Editing an antibody Fv against an ACT domain-containing protein

The target is an ACT domain-containing protein from Herpetosiphon: MAVDSSAFIVVPVEATVPVLWRAMRSIRTSLNITRIYWHPDEHVRDGCHFRLEVPVAQLHDPATARGRIQSILVDHGAALL

The starting Fv, numbered sequentially along each chain: VH: QVQLQQSGPGLVKPSGTLSLTCAVSGAPISSEDFWSWVRQSPGRGLEWIGGIFLGRLKLYSPSLKSRVTMSVDQPKNQFSLHLTSVTAADTAVYYCARFGEYSYYWGQGTLVTVSS VL: DIQLTQSPSSLSVSVGDRVTITCRASQAISDDFAWYQQKPGKAPKLLLYAVDSLGSGVPSRFSGSGSGTDFTLTISSLQPEDFATYYCQHSDNRLFFGGGTKVEIK

The predicted pose of the binder on its target:
């Protein structure tokens, strides 16, 4: 069975590592999930571009999750890309 | 309780390679902390060399990156510093350190002297 | 490049004195900001993290404040064990240290 390409909510962000770390912890707590995946992009000058991947299967309310994730990221000082 | 124990030679010849290892107990290196090398000399004070975030993202000081590498030995829970083409300006006390949100742990320090 | 400039570079003070050390960043920085104490022959010891949060086992006579470019460490009543060198530190994807402030007995 092929893997659904929408299995993750993908959120690209620009952040420093400490900002991303705190935001991911807050997202896990707020959305009551255990795991977020992230992939760094090493080509940025003043911070890092990260691709956050939040598994949809863990989410209680997937329809509102993207907005909540984005809000938490911005509140911690990340810039949405 | 996290402890950092440093090992490696304290005397290195000019143009040689400085190599140090930090053995970590009490927490895995793959934790969400920043595992760093810092050095200190009278002329430059405390200077960050580089670090490893999440056991895999390696970041280096721009001024040193052409001469520095770091490695992780996950099974031994150790991380290491290699600085090539050393000169007398690299003489310093070298520390490994763990920087977390609430706790900051430092190794005991190793004086490395670059001398013929 | 972020530079942290500490003032003063040294002080000569007496037990019981109120001590204030400042750290100025060359540009606005986040609250990922710490103060360290270092005694000769020892590794630096964390005093404060996140600007104003006390490190483990650190006495309440130490306090921190600031934001943006200007940060301050205060020792409300200096004790004999407080004679040391103090460093500020900021982190993002790199670590930046101030030049240090040596606090000496008068």
């Amino acid at each position: 069975m092929a893997v659904d390409s929408s299995a993750f909510i993908v959120v690209p962000v620009e952040a420093t590592v400490p900002v991303l770390w705190r935001a991911m912890r807050s997202i896990r707590t707020s959305l009551n999930i255990t795991r977020i995946y992230w992939h760094p992009d090493e080509h940025v000058r003043d911070g890092c571009h990260f691709r956050l991947e939040v598994p949809v299967a863990q989410l209680h309310d997937p329809a509102t999750a993207r907005g909540r994730i984005q809000s938490i990221l911005v509140d911690h000082g990340a810039a949405l890309l | 309780q996290v402890q950092l124990q440093q090992s490696g030679p304290g005397l290195v010849k000019p143009s040689g390679t400085l190599s140090l290892t930090c053995a970590v107990s009490g927490a895995p290196i793959s934790s969400e902390d920043f595992w760093s090398w810092v050095r200190q000399s009278p002329g430059r004070g405390l200077e960050w060399i580089g670090g490893i975030f999440l056991g895999r993202l390696k970041l280096y000081s721009p001024s040193l990156k052409s001469r520095v590498t770091m490695s992780v030995d996950q099974p031994k829970n150790q991380f290491s510093l290699h600085l090539t083409s050393v000169t007398a300006a690299d003489t310093a006390v070298y520390y490994c350190a763990r920087f977390g949100e609430y706790s900051y742990y430092w190794g005991q320090g190793t004086l490395v002297t670059v001398s013929s | 490049d972020i530079q942290l400039t500490q003032s003063p570079s040294s002080l000569s003070v007496s037990v019981g004195d109120r001590v204030t050390i400042t750290c100025r960043a060359s540009q606005a920085i986040s609250d990922d900001f710490a103060w360290y104490q270092q005694k000769p022959g020892k590794a630096p010891k964390l005093l404060l993290y996140a600007v104003d949060s006390l490190g483990s086992g650190v006495p309440s006579r130490f306090s921190g404040s600031g934001s943006g470019t200007d940060f301050t460490l205060t020792i409300s009543s200096l004790q004999p064990e407080d004679f040391a060198t103090y460093y500020c530190q900021h982190s993002d994807n790199r670590l930046f240290f101030g030049g240090g402030t040596k606090v000496e007995i008068k």

All structures and changes in binding here are computed predictions, unconfirmed by measurement.

Problem 1. The starting design has no reliable pose, so its contacts are unknown. Predict how VL D32→E (CDR-L1) and VL D92→V (CDR-L3) affect complex formation.

Solution. Complex formation is predicted to be disfavoured. Lengthening one acid and making another hydrophobic yields no dependable pose, so contacts offer no explanation.

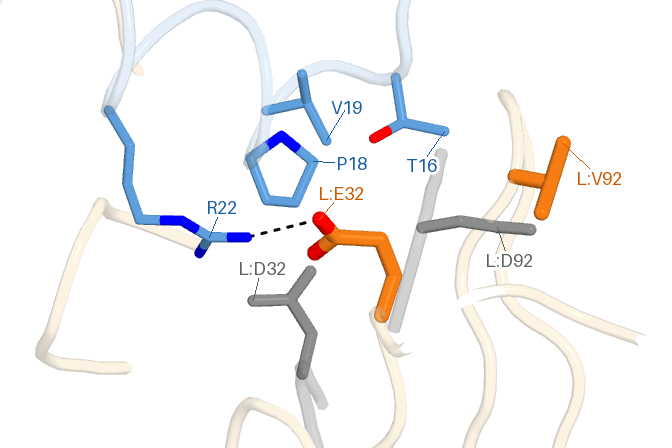
VL D32→E and D92→V near target T16, P18 and R22, with old side chains gray, new ones orange and target residues blue. Only one of the repeated predictions is pictured each time, with dashes for its possible hydrogen bonds; the discussion ignores those that don't recur across predictions.

Problem 2. How should a variant with VH E32→R (CDR-H1) and VH G100→N (CDR-H3) rank against the parent sequence, still the starting design?

Solution. Below it, by prediction. The charge reversal and the replaced glycine leave the pose uncertain and the cause unknown.

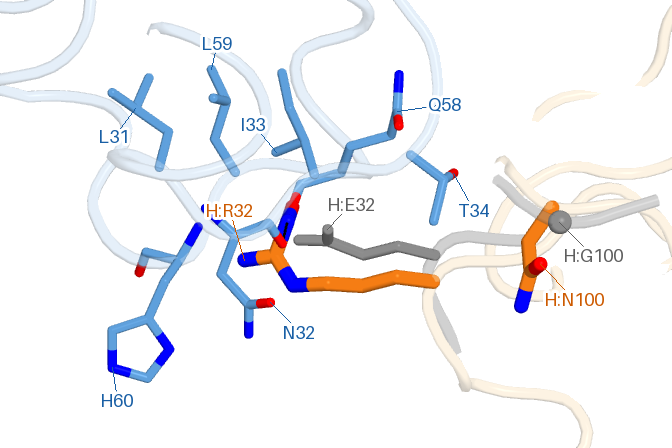
VH E32→R and G100→N, designs superimposed, near target L31, I33 and L59.

Problem 3. Rate VH D33→M (CDR-H1) with VH L57→V (CDR-H2), again with no known contacts to go on.

Solution. Harmful, the prediction says. Trading an acid for methionine and shortening a leucine produces no trustworthy interface to interpret.

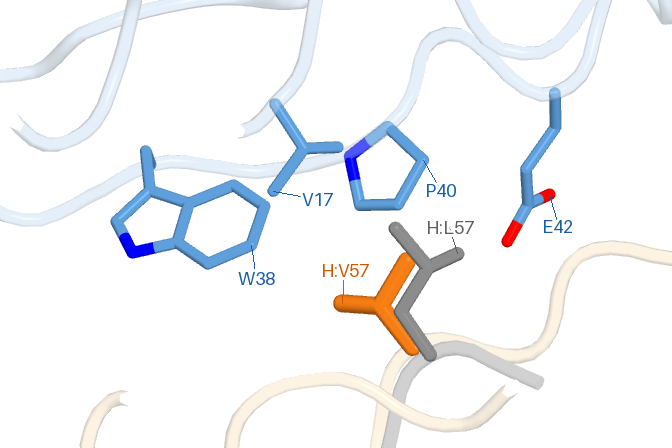
VH L57→V near target V17, W38 and P40.

Problem 4. A colleague thinks VH E32→L with VL D92→E, two acids whose partners are unknown, weakens predicted binding. Is that true?

Solution. Yes, predicted binding is poorer. The pose stays unresolved, and the starting design remains the parent sequence.

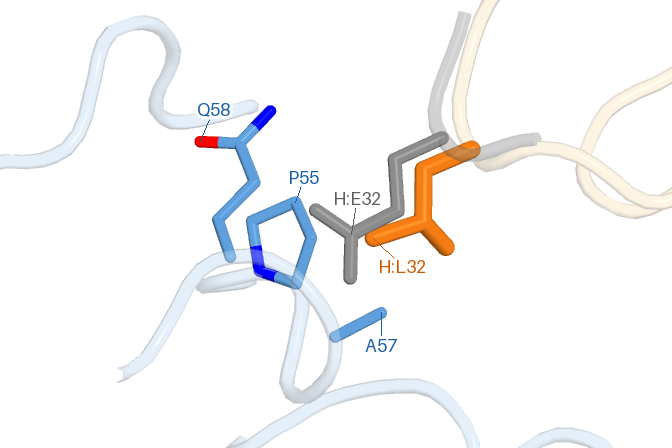
VH E32→L, designs superimposed, near target P55, A57 and Q58.

Problem 5. Predict the effect of VH F53→L (CDR-H2) and VL D32→L, neither position having established contacts.

Solution. Complex formation is predicted to be favoured, and a credible pose appears. VH L53 lies against target V17, W38 and F50, while VL L32 meets P18 and R22 on the target helix. Both leucines plausibly suit these largely nonpolar surfaces, though their contributions cannot be separated. Both enter the parent sequence.

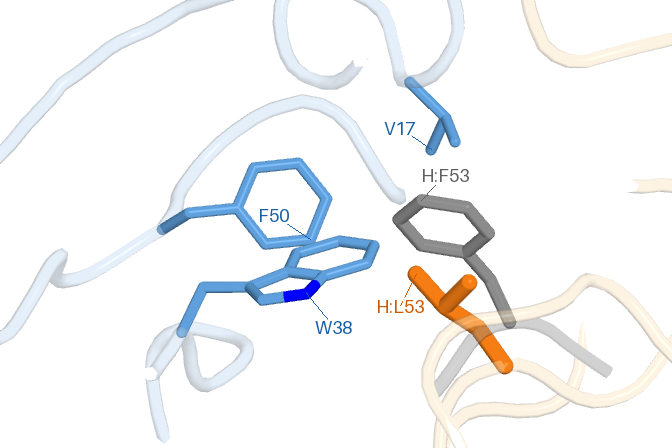
VH F53→L, designs superimposed, with target V17, W38 and F50.

Problem 6. VH E101 (CDR-H3) rests against target W21, R22 and R25, forming a salt bridge with R25. VL D92 grazes target T16 and P18. Where do VH E101→D and VL D92→L rank?

Solution. Far below the parent sequence in predicted binding, with no reliable pose. Aspartate keeps the charge but may lack the reach, although the VL edit could also be responsible.

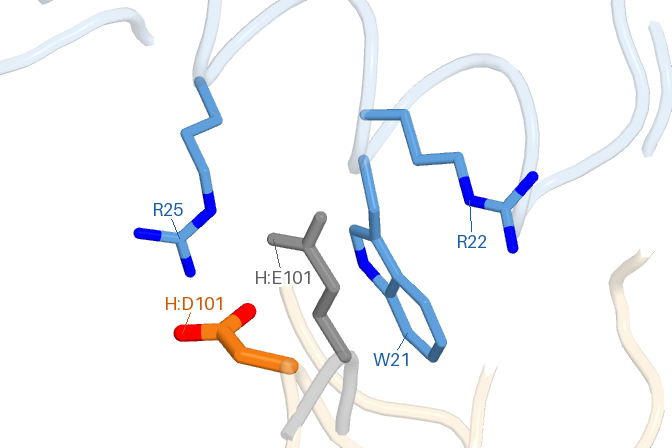
VH E101→D, designs superimposed, with target W21, R22 and R25.

Problem 7. VH L54 (CDR-H2) covers target W38, H39 and P40, and VL D92 still brushes T16 and P18. Rate VH L54→P with VL D92→Y.

Solution. Very harmful, by prediction, and the pose becomes uncertain. Proline may distort the loop lying on the target strand, or tyrosine may crowd the VL contact.

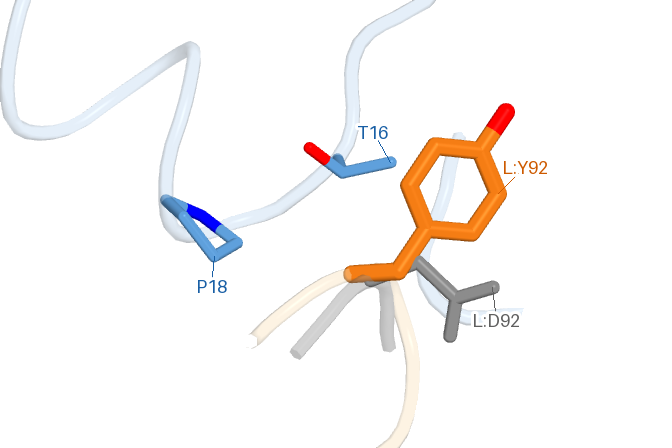
VL D92→Y beside target T16 and P18.

Problem 8. VH Y102 (CDR-H3) touches and hydrogen-bonds to target R25; VL L32 contacts target P18 and R22. Is my colleague right to expect poorer binding from VH Y102→F with VL L32→Y?

Solution. No, predicted binding is stronger. VH F102 still leans on R25, VL Y32 keeps both partners, and VH R56 gains a backbone hydrogen bond with target R45. The lost hydroxyl seems dispensable, and the new ring may cover the helix better. Both edits are kept.

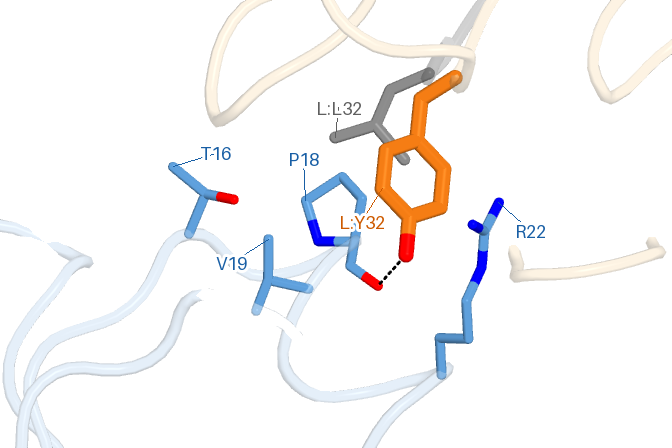
VL L32→Y with target T16, P18, V19 and R22.

Problem 9. VL Y32 sits on target P18 and R22. VL N93 (CDR-L3) contacts target T16, V17 and G47, hydrogen-bonding to the backbone of the latter two. Predict the outcome of VL Y32→L with VL N93→D.

Solution. Complex formation is predicted to be strongly disfavoured, with no settled pose. Leucine at VL 32 supported a pose earlier, so suspicion falls on aspartate, which cannot donate hydrogen bonds as the amide can.

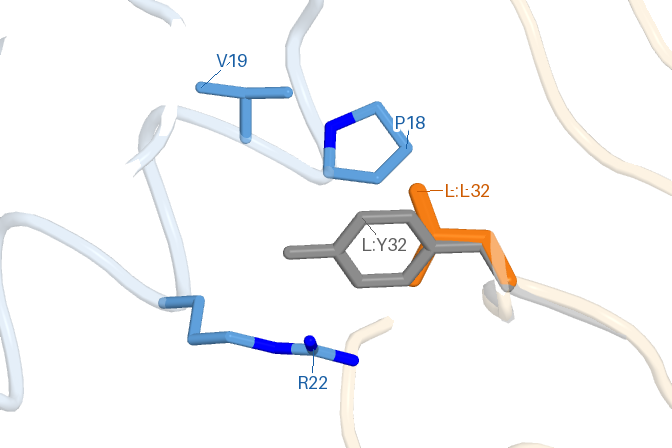
VL Y32→L, designs superimposed, with target P18, V19 and R22.

Problem 10. VH E32 makes a backbone hydrogen bond with target W21, and both touches and hydrogen-bonds to W38. VH F102 leans on target R25. Rank VH E32→Y with VH F102→M.

Solution. Below the parent sequence, as modelled. VH Y32 keeps the W21 bond and lies against target Y37 and W38, but loses the W38 hydrogen bond. VH M102 finds no stable partner. Either loss could explain the drop.

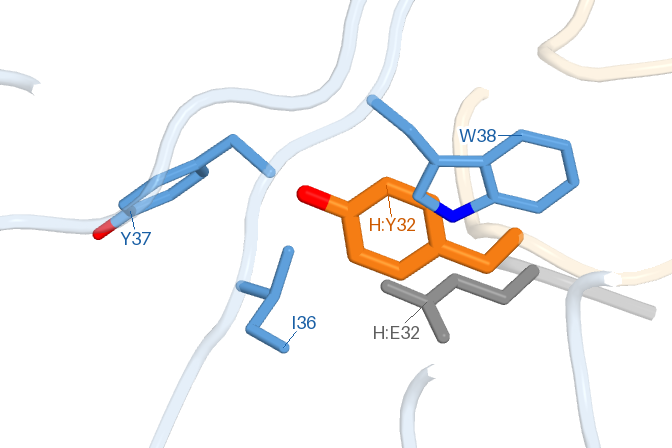
VH E32→Y with target I36, Y37 and W38.

Problem 11. VH G100 skims target W21, while VH E101 contacts W21 and pairs with R25. Rate VH G100→R with VH E101→R.

Solution. Severely harmful, the model predicts, leaving no dependable pose. The new arginines would face an arginine-rich helix, so repulsion probably replaces the salt bridge.

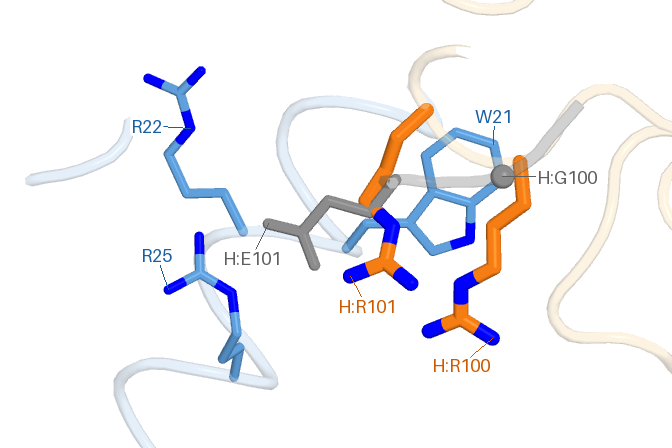
VH G100→R and E101→R, designs superimposed, with target W21, R22 and R25.

Problem 12. VH L54 contacts target W38 and P40; VH L57 contacts P40 and R45. My colleague expects VH L54→T with VH L57→I to weaken binding. Do you agree?

Solution. The prediction supports your colleague. Both positions keep their partners, and salt bridges join VH R56 to target E42 and VH E101 to target R28. However, VH E32 loses its W21 bond, VH L59 leaves target G47, and VH E101 no longer packs against R25. The β-branched side chains may shift how the Fv sits.

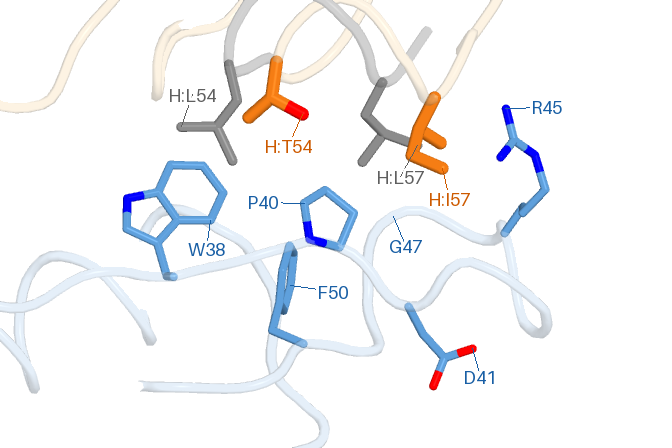
VH L54→T and L57→I with target W38, P40, R45 and F50.

Problem 13. VH E32 still hydrogen-bonds with target W21 and W38, and VL D31 (CDR-L1) forms a salt bridge with target R22. Predict the outcome of VH E32→P with VL D31→Y.

Solution. Complex formation is predicted to be disfavoured. VH P32 retains the W21 backbone bond and touches W38 without hydrogen-bonding to it; VL Y31 merely rests on R22. Packing apparently cannot replace these polar interactions.

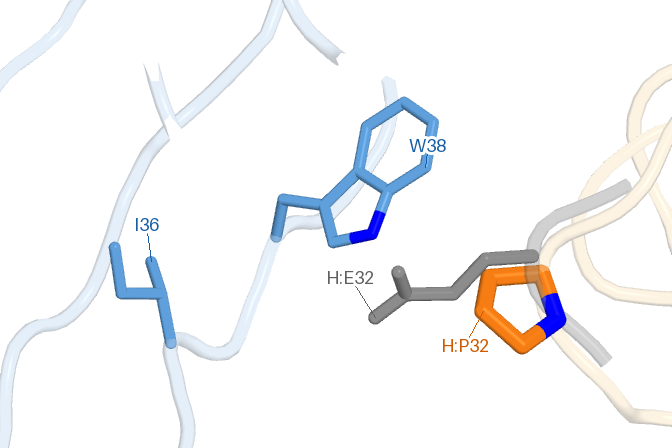
VH E32→P with target I36 and W38.

Problem 14. VH F34 (CDR-H1) grazes target W21, and VH R56 (CDR-H2) has a backbone hydrogen bond with target R45. Rank VH F34→L with VH R56→D.

Solution. Above the parent sequence, by prediction, so both carry forward. VH L34 remains peripheral, but VH D56 forms a salt bridge with R45. VH E101 also gains contact with target R22, and VL N93 bonds to the backbone of target D46. Turning like charges into opposite ones is the likeliest reason, though this round does not isolate it.

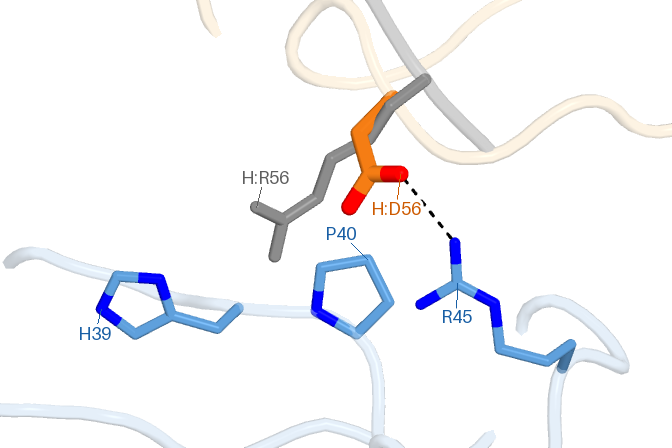
VH R56→D with target H39, P40 and R45.

Problem 15. VH L34 brushes target W21; VH E101 spans W21, R22 and R25, with its salt bridge to R25. Rate VH L34→I with VH E101→N.

Solution. Predicted to be very harmful. VH I34 packs against W21, but VH N101 retains only W21, and VH F102 leaves R25. VL N93 gains target V17 while losing D46 and G47. A shorter, neutral residue probably fails to anchor CDR-H3 to the helix.

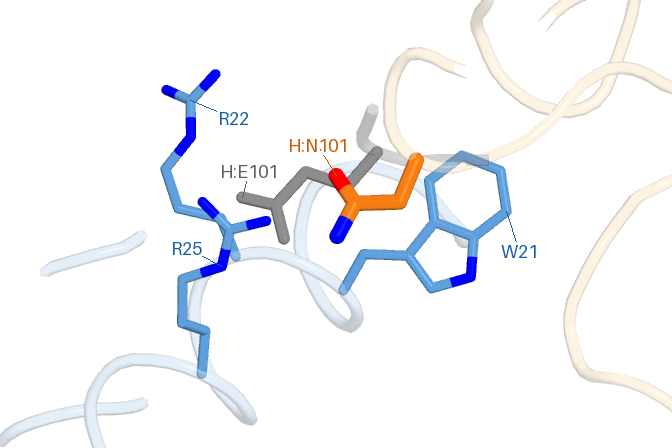
VH E101→N with target W21, R22 and R25.

Problem 16. VH L57 lies against target P40, R45 and F50; VL S91 (CDR-L3) skims target P18. Would VH L57→P with VL S91→T bind more poorly, as my colleague suspects?

Solution. Yes, far more poorly in the prediction, with no credible pose. Proline likely sacrifices both leucine's packing and the loop's shape, though threonine may contribute.

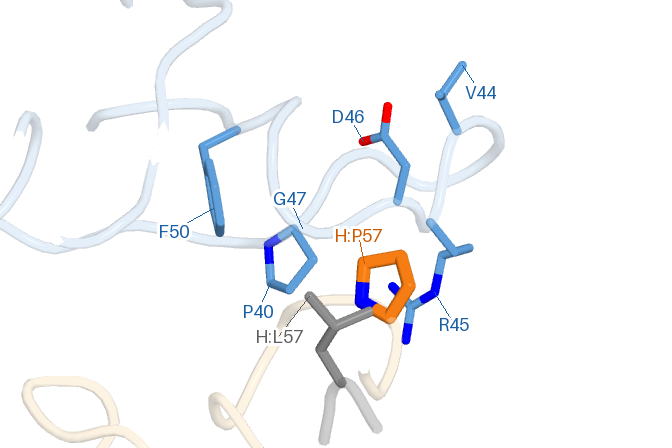
VH L57→P, designs superimposed, with target P40, R45 and F50.

Problem 17. VH L53 nestles against target V17, W38 and F50, and VH D56 pairs with target R45. Predict the outcome of VH L53→S with VH D56→N.

Solution. Complex formation is predicted to be heavily disfavoured, and the pose becomes unreliable. Earlier designs held a pose without an acid at VH 56, so a small polar serine in the hydrophobic patch is the stronger suspect.

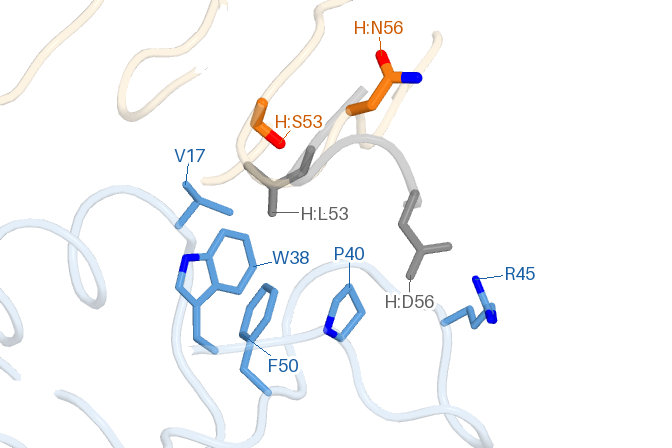
VH L53→S and D56→N with target V17, W38, R45 and F50.

Problem 18. VH G55 (CDR-H2) has no stable target contact, and VL S91 only skims target P18. Rank VH G55→L with VL S91→L.

Solution. Above the parent sequence in predicted binding, and both are kept. VL L91 packs against target P18 and W21, and VH E32 gains a salt bridge with target R28. VH L55 still has no steady partner, so fuller coverage of the helix is the simpler explanation, though an effect on loop shape remains possible.

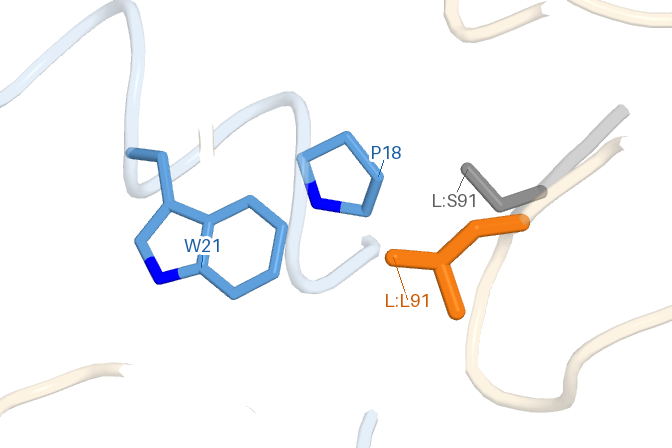
VL S91→L with target P18 and W21.

This variant is the best overall, with a confident modelled interface and far better predicted binding than the start. It carries VH F34→L, F53→L, G55→L, R56→D and Y102→F, plus VL D32→Y and S91→L: VH: QVQLQQSGPGLVKPSGTLSLTCAVSGAPISSEDLWSWVRQSPGRGLEWIGGILLLDLKLYSPSLKSRVTMSVDQPKNQFSLHLTSVTAADTAVYYCARFGEFSYYWGQGTLVTVSS VL: DIQLTQSPSSLSVSVGDRVTITCRASQAISDYFAWYQQKPGKAPKLLLYAVDSLGSGVPSRFSGSGSGTDFTLTISSLQPEDFATYYCQHLDNRLFFGGGTKVEIK

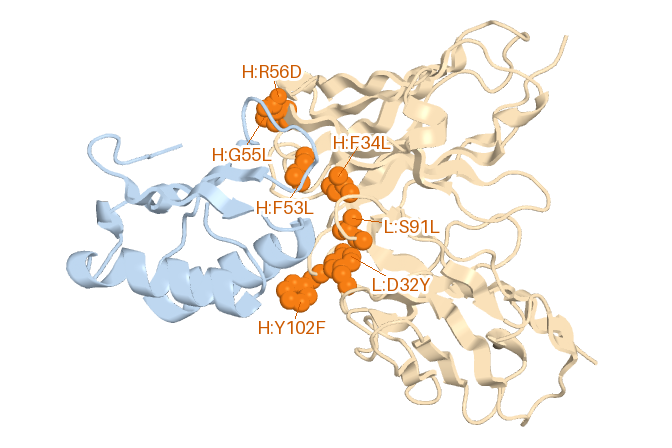
The final complex, target pale blue and binder pale orange, with side chains that differ from the start as orange spheres.

What does this target want? Since edits came in pairs, individual preferences are inferences. The predictions favour nonpolar side chains on two surfaces: leucines at VH 53, 54 and 57 over target V17, W38, P40 and F50, and VL Y32 and L91 over target P18 and W21. VH L59 adds contact with target G47.

They also favour acids facing the target's arginines: VH E101 for R25, VH D56 for R45, VL D31 for R22, and VH E32 for R28, with its further hydrogen bond to W38. An aromatic ring at VH 102 rests on R25, and an amide at VL 93 bonds to the target loop's backbone at D46.

The predictions argue against shortening, neutralising or reversing VH E101, placing proline at VH 54 or 57, making VH 53 small and polar, or turning VL N93 into an acid.